# Side-chain swaps in a minibinder against an archease domain

The starting design is a 63-residue minibinder with two helices, and it has no settled position on its target, an archease domain-containing protein. All structures and binding outcomes here are computed, and none comes from an experiment.

Target sequence: MTTWQTDLVKSLGVYKFHRGEILSYWVRPTTADVGIRAFGLNQNDLVSELTIGMQSILLDGDQDINSLTRKVARWEVSHPGDLDILVIKWLDEVLYRAEVHDEFLLECHPMIKDGIIEAQVSYVCKDDVQLEVEIKAVTSHEFAFKQVGTNEEIYSPWPEVPTFEGPGWYCDVVFDI

Starting binder: SERLIRAIRAVARERRALRDIFTEIYSNGGGEFTQEVIDALFDALFAVQDVYRALEKELRKAQ

The two are predicted to dock like this:
Amino acid sequence: MTTWQTDLVKSLGVYKFHRGEILSYWVRPTTADVGIRAFGLNQNDLVSELTIGMQSILLDGDQDINSLTRKVARWEVSHPGDLDILVIKWLDEVLYRAEVHDEFLLECHPMIKDGIIEAQVSYVCKDDVQLEVEIKAVTSHEFAFKQVGTNEEIYSPWPEVPTFEGPGWYCDVVFDI
Amino acid sequence: SERLIRAIRAVARERRALRDIFTEIYSNGGGEFTQEVIDALFDALFAVQDVYRALEKELRKAQ
């Protein structure tokens, strides 16, 4: 266990997550929209956190989803030559599945390879969930999907988002609501 | 909330182990696994994910 992981354990009772042992997503402010900064040990974990973060913005947090019948499926998108566009296209596909096919994603295991994101997903019927927010678009505005080097720190201008120390990956995305 | 932190760390290790199995299956093919076993492994991964998210929610409340 590294020093930063030890610091995270000691500080959680004080005020916030610290330095990435618990890899997750955090909703962050934007001027008129909503944004997420997410972290992962690798690209696949990062897309998982990013996807779950987007879906958490949509859900009314007070509802009980544990009683809902879940289904498993395999979804994919392809965009060779640009990883940023590929990730945005994946998030668009997740929104499309809910809107057009009544398939609201709750968990996923994505795999990125050679310009393809392929994911096993767990979903429920969209009509069975209460949605709090509508996302009109996944934007490229200030989008980042970047590797973080060993001992490199990614500072946050948002107090709710922790500083992250690599190695790993981070993503910033803005949703048009 | 040392108990919640210890719990989520333990669950995170189990999640990592299951994710690594699927990374290997995707990269090298799952030929030695039956579809029944692959489906059971996905059920396990998603169950561990549900526990992880529940613990995370409780930790965020405890701030």

Each variant is built on the working design, the best so far, and compared with it. Swaps carry forward only where stated.

## 1. I8F

Binder Ile8, in the first helix, has no contacts that can be assigned. If I8F is tested, it should come out level with the working design. The binder remains unplaced, so the ring's role cannot be read.

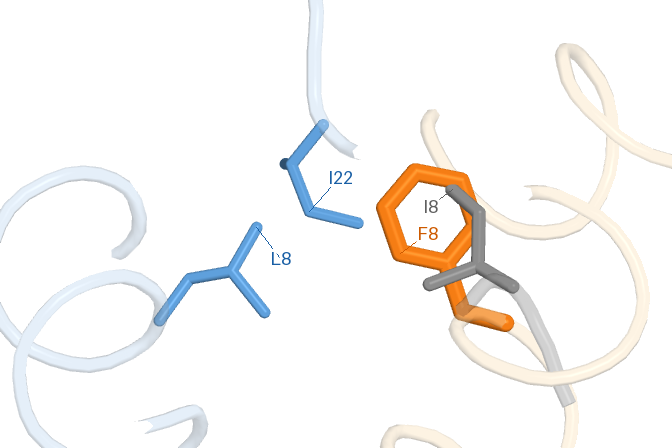
I8F near target Leu8 and Ile22, with the old side chain gray, the new one orange and target residues blue. Each close-up shows one of several predicted models, with close polar atoms joined by dashes; the text follows the consensus of the predictions, so the two can differ.

## 2. R19N, F22S, Y52I

Binder Arg19 and Phe22 lie in the first helix and Tyr52 in the second, all without defined partners. What these swaps do to predicted binding is weaken it. Neither design docks reliably, leaving the cause unclear.

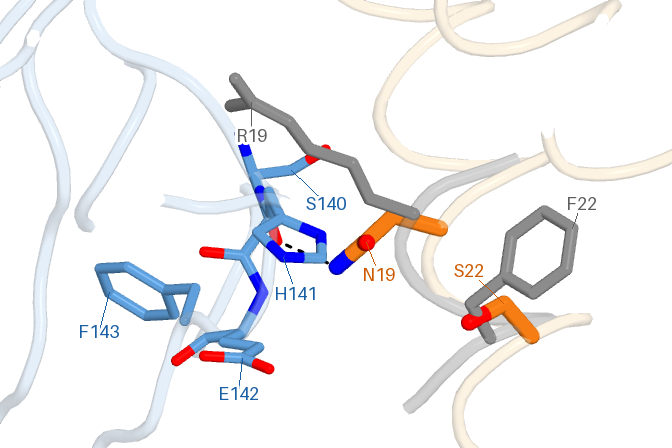
R19N and F22S overlaid near target Ser140, His141, Glu142 and Phe143.

## 3. F22L

Binder Phe22, still without a defined partner, now changes alone. If F22L is made, predicted binding is far better. The binder takes a definite position, with Leu22 against target His109, suggesting that a medium-sized nonpolar side chain fits where a rigid ring does not. F22L carries forward.

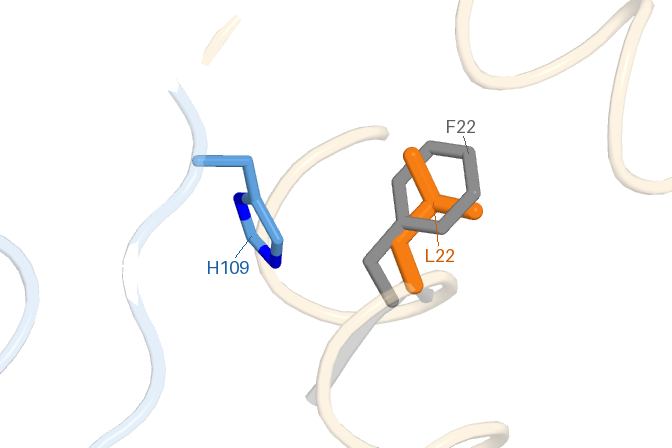
F22L beside target His109.

## 4. E2K, I5Q, F46K

Binder Glu2 and Ile5 make no lasting contact, while Phe46, in the second helix, rests on target strand residues Glu107, Cys108, Gln120, Val121 and Ser122. With these swaps, modelled binding deteriorates sharply. The binder loses its defined position. A charge replacing the well-packed ring is a plausible cause, though the other swaps may contribute.

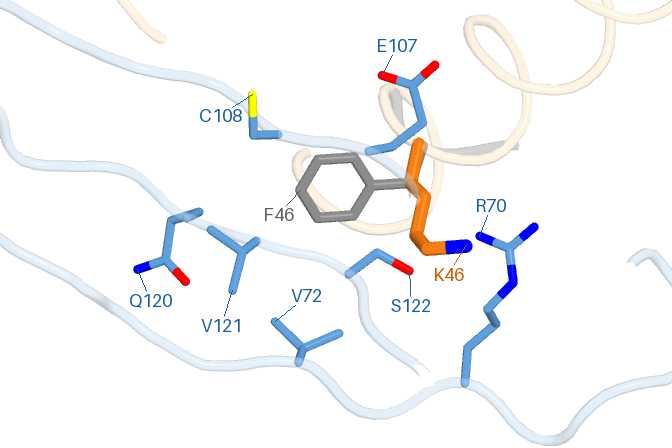
F46K overlaid near target Glu107, Cys108 and Gln120 to Ser122.

## 5. R16M, Q49H, D50W

Binder Arg16 and Asp50 form salt bridges with target Asp45 and Arg70, respectively. Binder Gln49 hydrogen-bonds to target Glu107 and the Cys108 backbone. If tested, this variant should come out far behind the working design. No reliable placement remains, perhaps because two charge pairs disappear together.

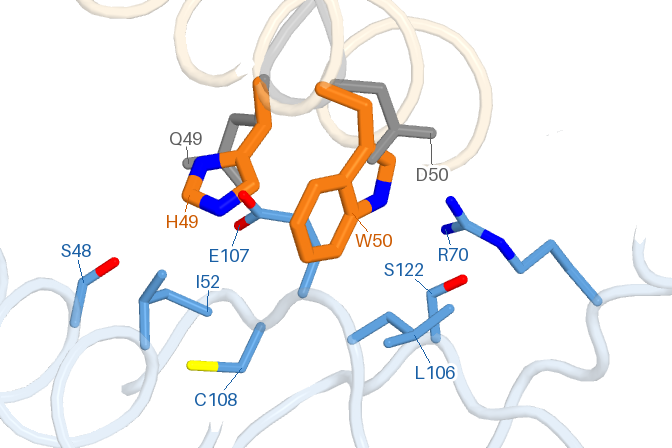
D50W and Q49H overlaid near target Arg70, Glu107 and Cys108.

## 6. F46Q

This swap changes only binder Phe46, the ring lying across the target's strands. Its predicted effect is to weaken binding greatly. Docking becomes uncertain, probably because polar glutamine cannot replace the ring's broad nonpolar surface.

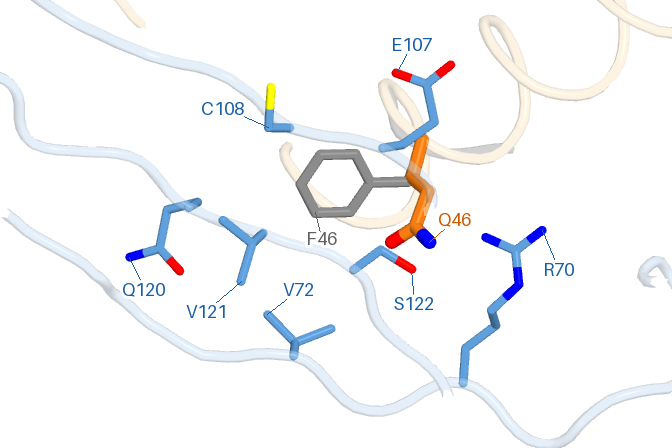
F46Q overlaid near target Glu107, Cys108 and Gln120 to Ser122.

## 7. E2Q

Binder Glu2, at the start of the first helix, has no persistent target partner. If E2Q is made, binding is expected to be far poorer. The binder no longer settles in place, a result the contacts do not explain.

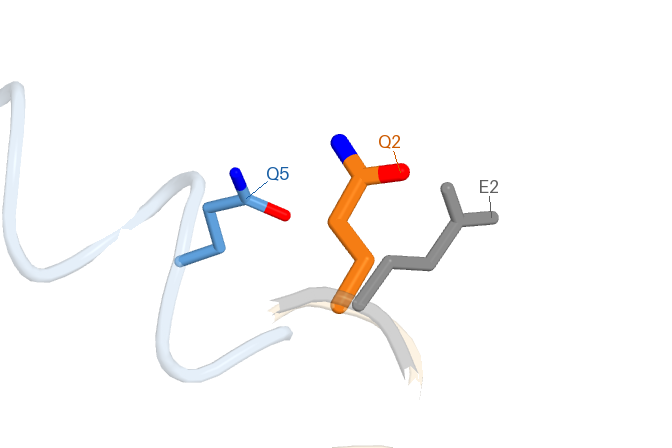
E2Q overlaid near target Gln5.

## 8. R9H, F46K, R53E

Binder Arg9 pairs with target Glu21, and binder Phe46 covers the strand patch. Binder Arg53 bridges target Glu49 and Glu107 and leans on Ile52. With these swaps, computed binding falls steeply.

The binder sits differently: its His9 occupies the strand patch, its Lys46 meets target Trp4, and its Glu53 has no steady partner. Losing the ring and reversing a charge beside two acids may together disfavor the earlier arrangement.

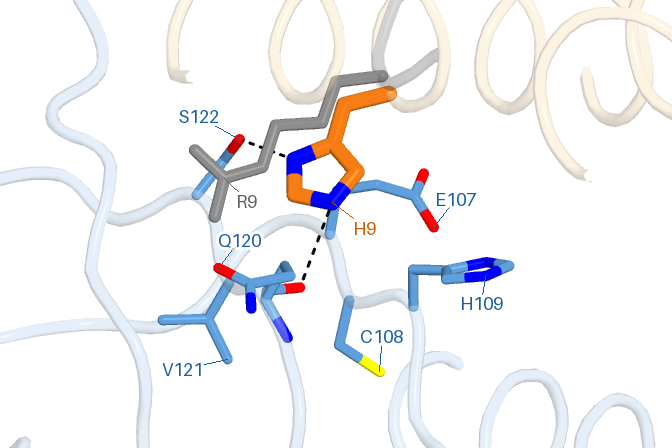
R9H overlaid near target Glu107, Cys108, Gln120 and Ser122.

## 9. R9Q

Binder Arg9 lies against target Glu21 in a salt bridge. If R9Q is tested, it should finish about even with the working design. Gln9 only grazes target Phe17, and binder Tyr26 leaves target Lys113. The bridge appears dispensable, as charge pairs exposed to water often are.

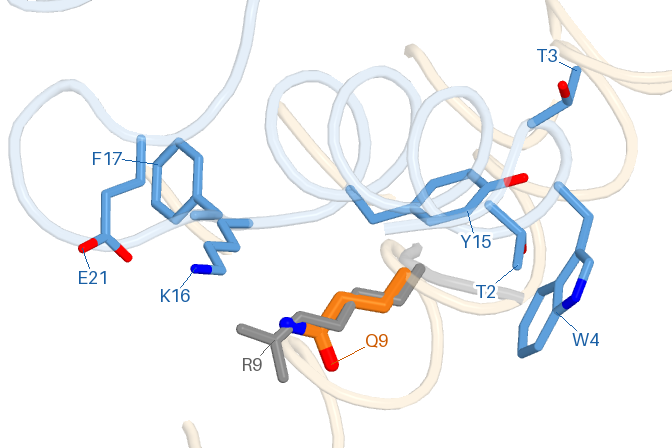
R9Q near target Phe17 and Glu21.

## 10. L45S

Binder Leu45, in the second helix, presses against target His109. What L45S does to modelled binding is weaken it. Ser45 scarcely reaches the histidine, and the binder shifts. Its Phe46 gains target Val72, but its Arg9, Thr23 and Tyr26 lose contacts with target Glu21, His109 and Lys113, respectively. Leucine's bulk probably helps seat both helices.

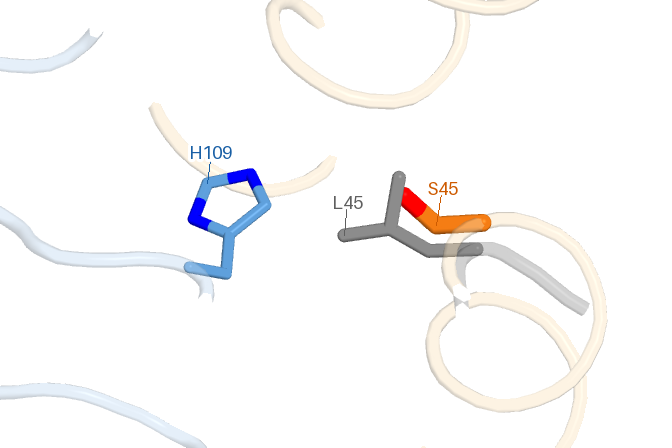
L45S beside target His109.

## 11. I8F

In the current working design, binder Ile8 touches target Ile22. If I8F is made here, binding is expected to be better. Phe8 keeps that partner, while the binder shifts and its Arg9 stops resting on target Glu21.

The larger ring may cover the nonpolar isoleucine more fully. The same swap is neutral in variant 1, so its value seems to depend on Leu22 first seating the binder. I8F carries forward.

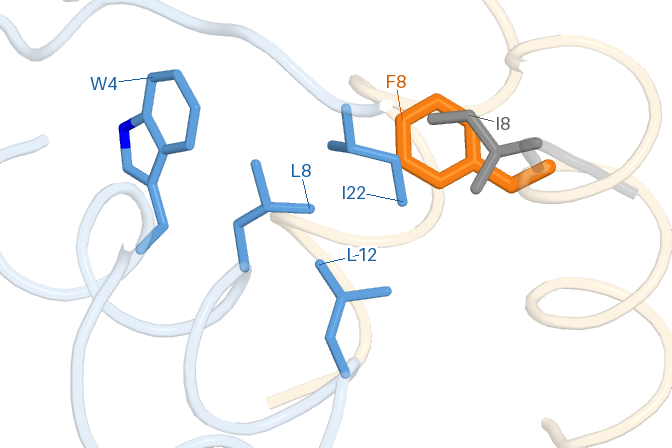
I8F near target Trp4, Leu8, Leu12 and Ile22.

## 12. E56S

Binder Glu56, late in the second helix, hydrogen-bonds to target Ser24. With E56S, predicted binding deteriorates greatly. No dependable placement remains. Serine may be too short to reach across this part of the interface.

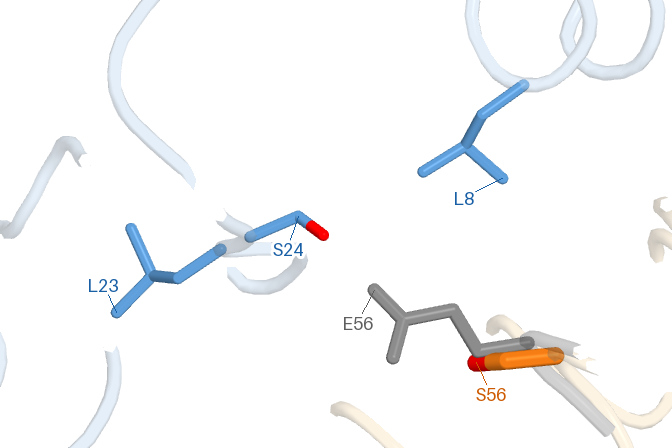
E56S overlaid near target Leu23 and Ser24.

## 13. A12P, L45M, R60Q

Binder Ala12 has no regular partner, and Leu45 touches target His109. Binder Arg60 hydrogen-bonds to target Ser24 and the Tyr25 backbone. If tested, this variant should trail the working design by a wide margin. Its position becomes uncertain. Proline may disrupt the first helix, but the three effects cannot be separated.

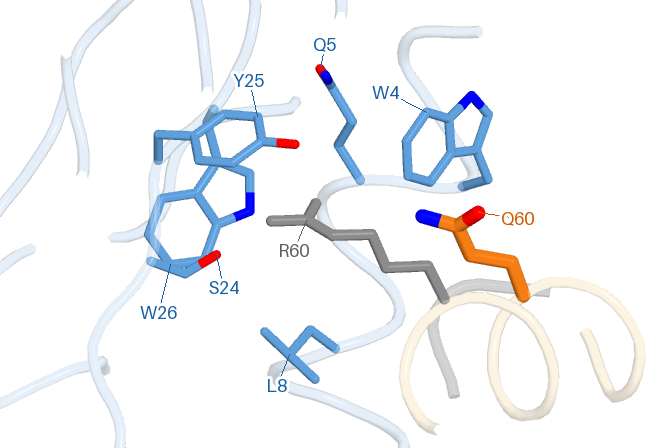
R60Q overlaid near target Ser24, Tyr25 and Trp26.

## 14. R53F

Binder Arg53 pairs with target Glu49 and Glu107 while touching Ile52. What R53F does to computed binding is weaken it severely. The binder finds no clear seat, probably because a neutral ring cannot complement the two acids.

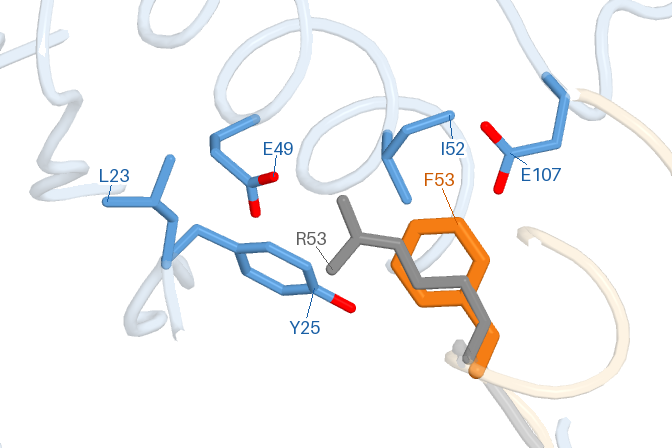
R53F overlaid near target Glu49, Ile52 and Glu107.

## 15. R53Y

The same binder arginine, between the two target glutamates, becomes tyrosine. If R53Y is made, predicted binding is much poorer. Docking is again unresolved, suggesting that a hydroxyl is no substitute for positive charge.

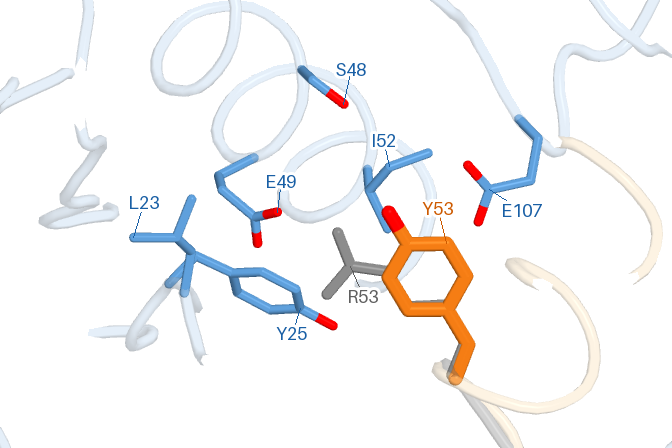
R53Y overlaid near target Glu49, Ile52 and Glu107.

## 16. L22N, E56Y, A62T

Binder Leu22 touches target His109, binder Glu56 hydrogen-bonds to target Ser24, and binder Ala62 has no stable contact. With these swaps, modelled binding drops sharply.

Asn22 only brushes the histidine, and Tyr56 rests on the serine without that bond. Binder Phe42 also loses target His109, and binder Arg60 loses its bond to the target's Tyr25 backbone. These losses may add up.

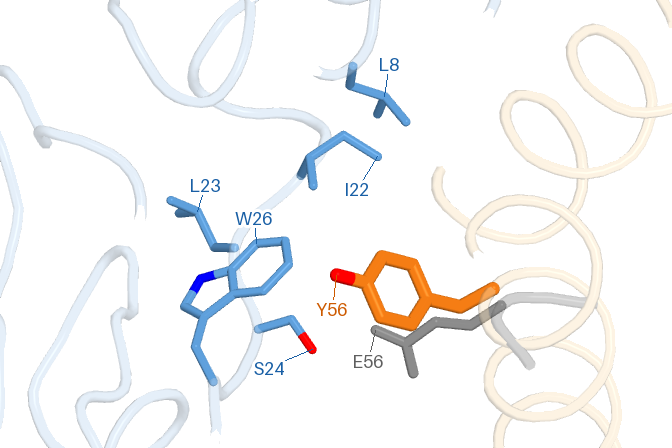
E56Y near target Leu23, Ser24 and Trp26.

## 17. K57Y

Binder Lys57 hydrogen-bonds to the backbone of Gly61 in a target loop. If K57Y is tested, it should land far behind the working design. The binder cannot be placed with confidence. A flexible chain ending in an amine may reach that backbone more easily than a bulky ring can.

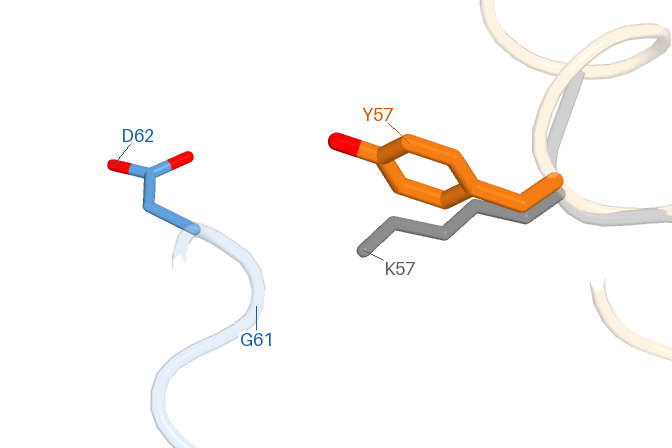
K57Y overlaid near target Gly61 and Asp62.

## 18. R19K, F42I, Q49S

Binder Arg19 pairs with target Asp45 and touches His109, and binder Phe42 lies against target His109 and Gln120. Binder Gln49 hydrogen-bonds to target Glu107. What these swaps do to predicted binding is strengthen it.

Lys19 keeps both contacts, Ile42 keeps only Gln120, and Ser49 touches Glu107 without the hydrogen bond. Smaller side chains may let the helices fit more comfortably, though no single swap can take the credit. All three carry forward.

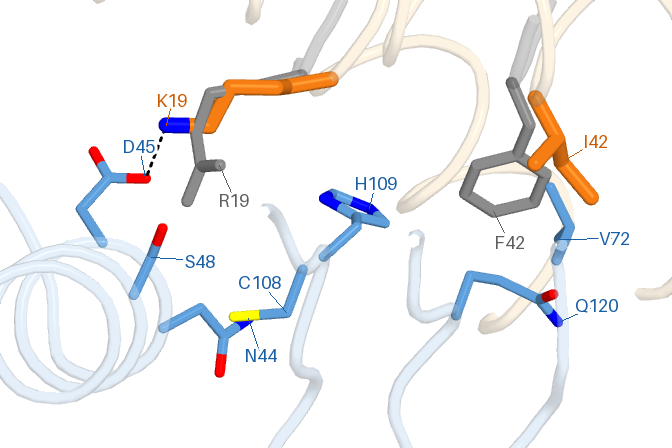
R19K and F42I near target Asp45, His109 and Gln120.

## 19. R53M

Binder Arg53 still bridges target Glu49 and Glu107 beside Ile52. If R53M is made, binding is expected to be far poorer. Met53 touches target Ile52 and Glu107 but forms neither bridge, and binder Arg15 now pairs with that glutamate. Since packing survives, the missing charge is the likely cause.

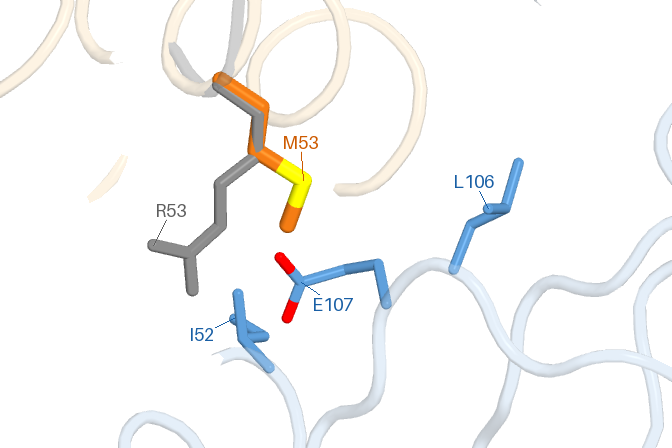
R53M overlaid near target Ile52, Leu106 and Glu107.

## What this target wants from a binder

The best design overall is variant 18, carrying I8F, R19K, F22L, F42I and Q49S. It docks with confidence and is predicted to bind far better than the start.

Final binder: SERLIRAFRAVARERRALKDILTEIYSNGGGEFTQEVIDALIDALFAVSDVYRALEKELRKAQ

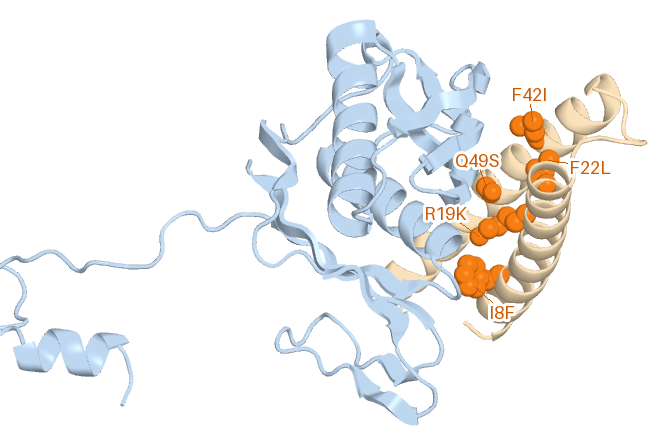
The final complex, with the target pale blue, the binder pale orange and side chains that differ from the start as orange spheres.

The predictions favor two anchors on the binder's second helix: aromatic Phe46 on the strands around target Cys108 and Val121, and positive Arg53 between target Glu49 and Glu107. Around them, binder Arg16 and Lys19 pair with target Asp45, binder Asp50 pairs with target Arg70, and binder Lys57 reaches the target's Gly61 backbone. Binder Thr23 and Tyr26 add hydrogen bonds to target His109 and Glu118.

The predictions also favor leucine at binder positions 22 and 45, phenylalanine at 8, and the smaller Lys19, Ile42 and Ser49 as a set. Phe8 and Leu22 are not among the final design's main contacts, so contacts alone are an incomplete guide. Binder Glu2 and Glu56 likewise seem worth keeping, although the latter ends up near the like-charged target Glu49. The swaps to avoid in the binder are polar or charged residues at 46, neutral or acidic ones at 53, serine at 45 and tyrosine at 57.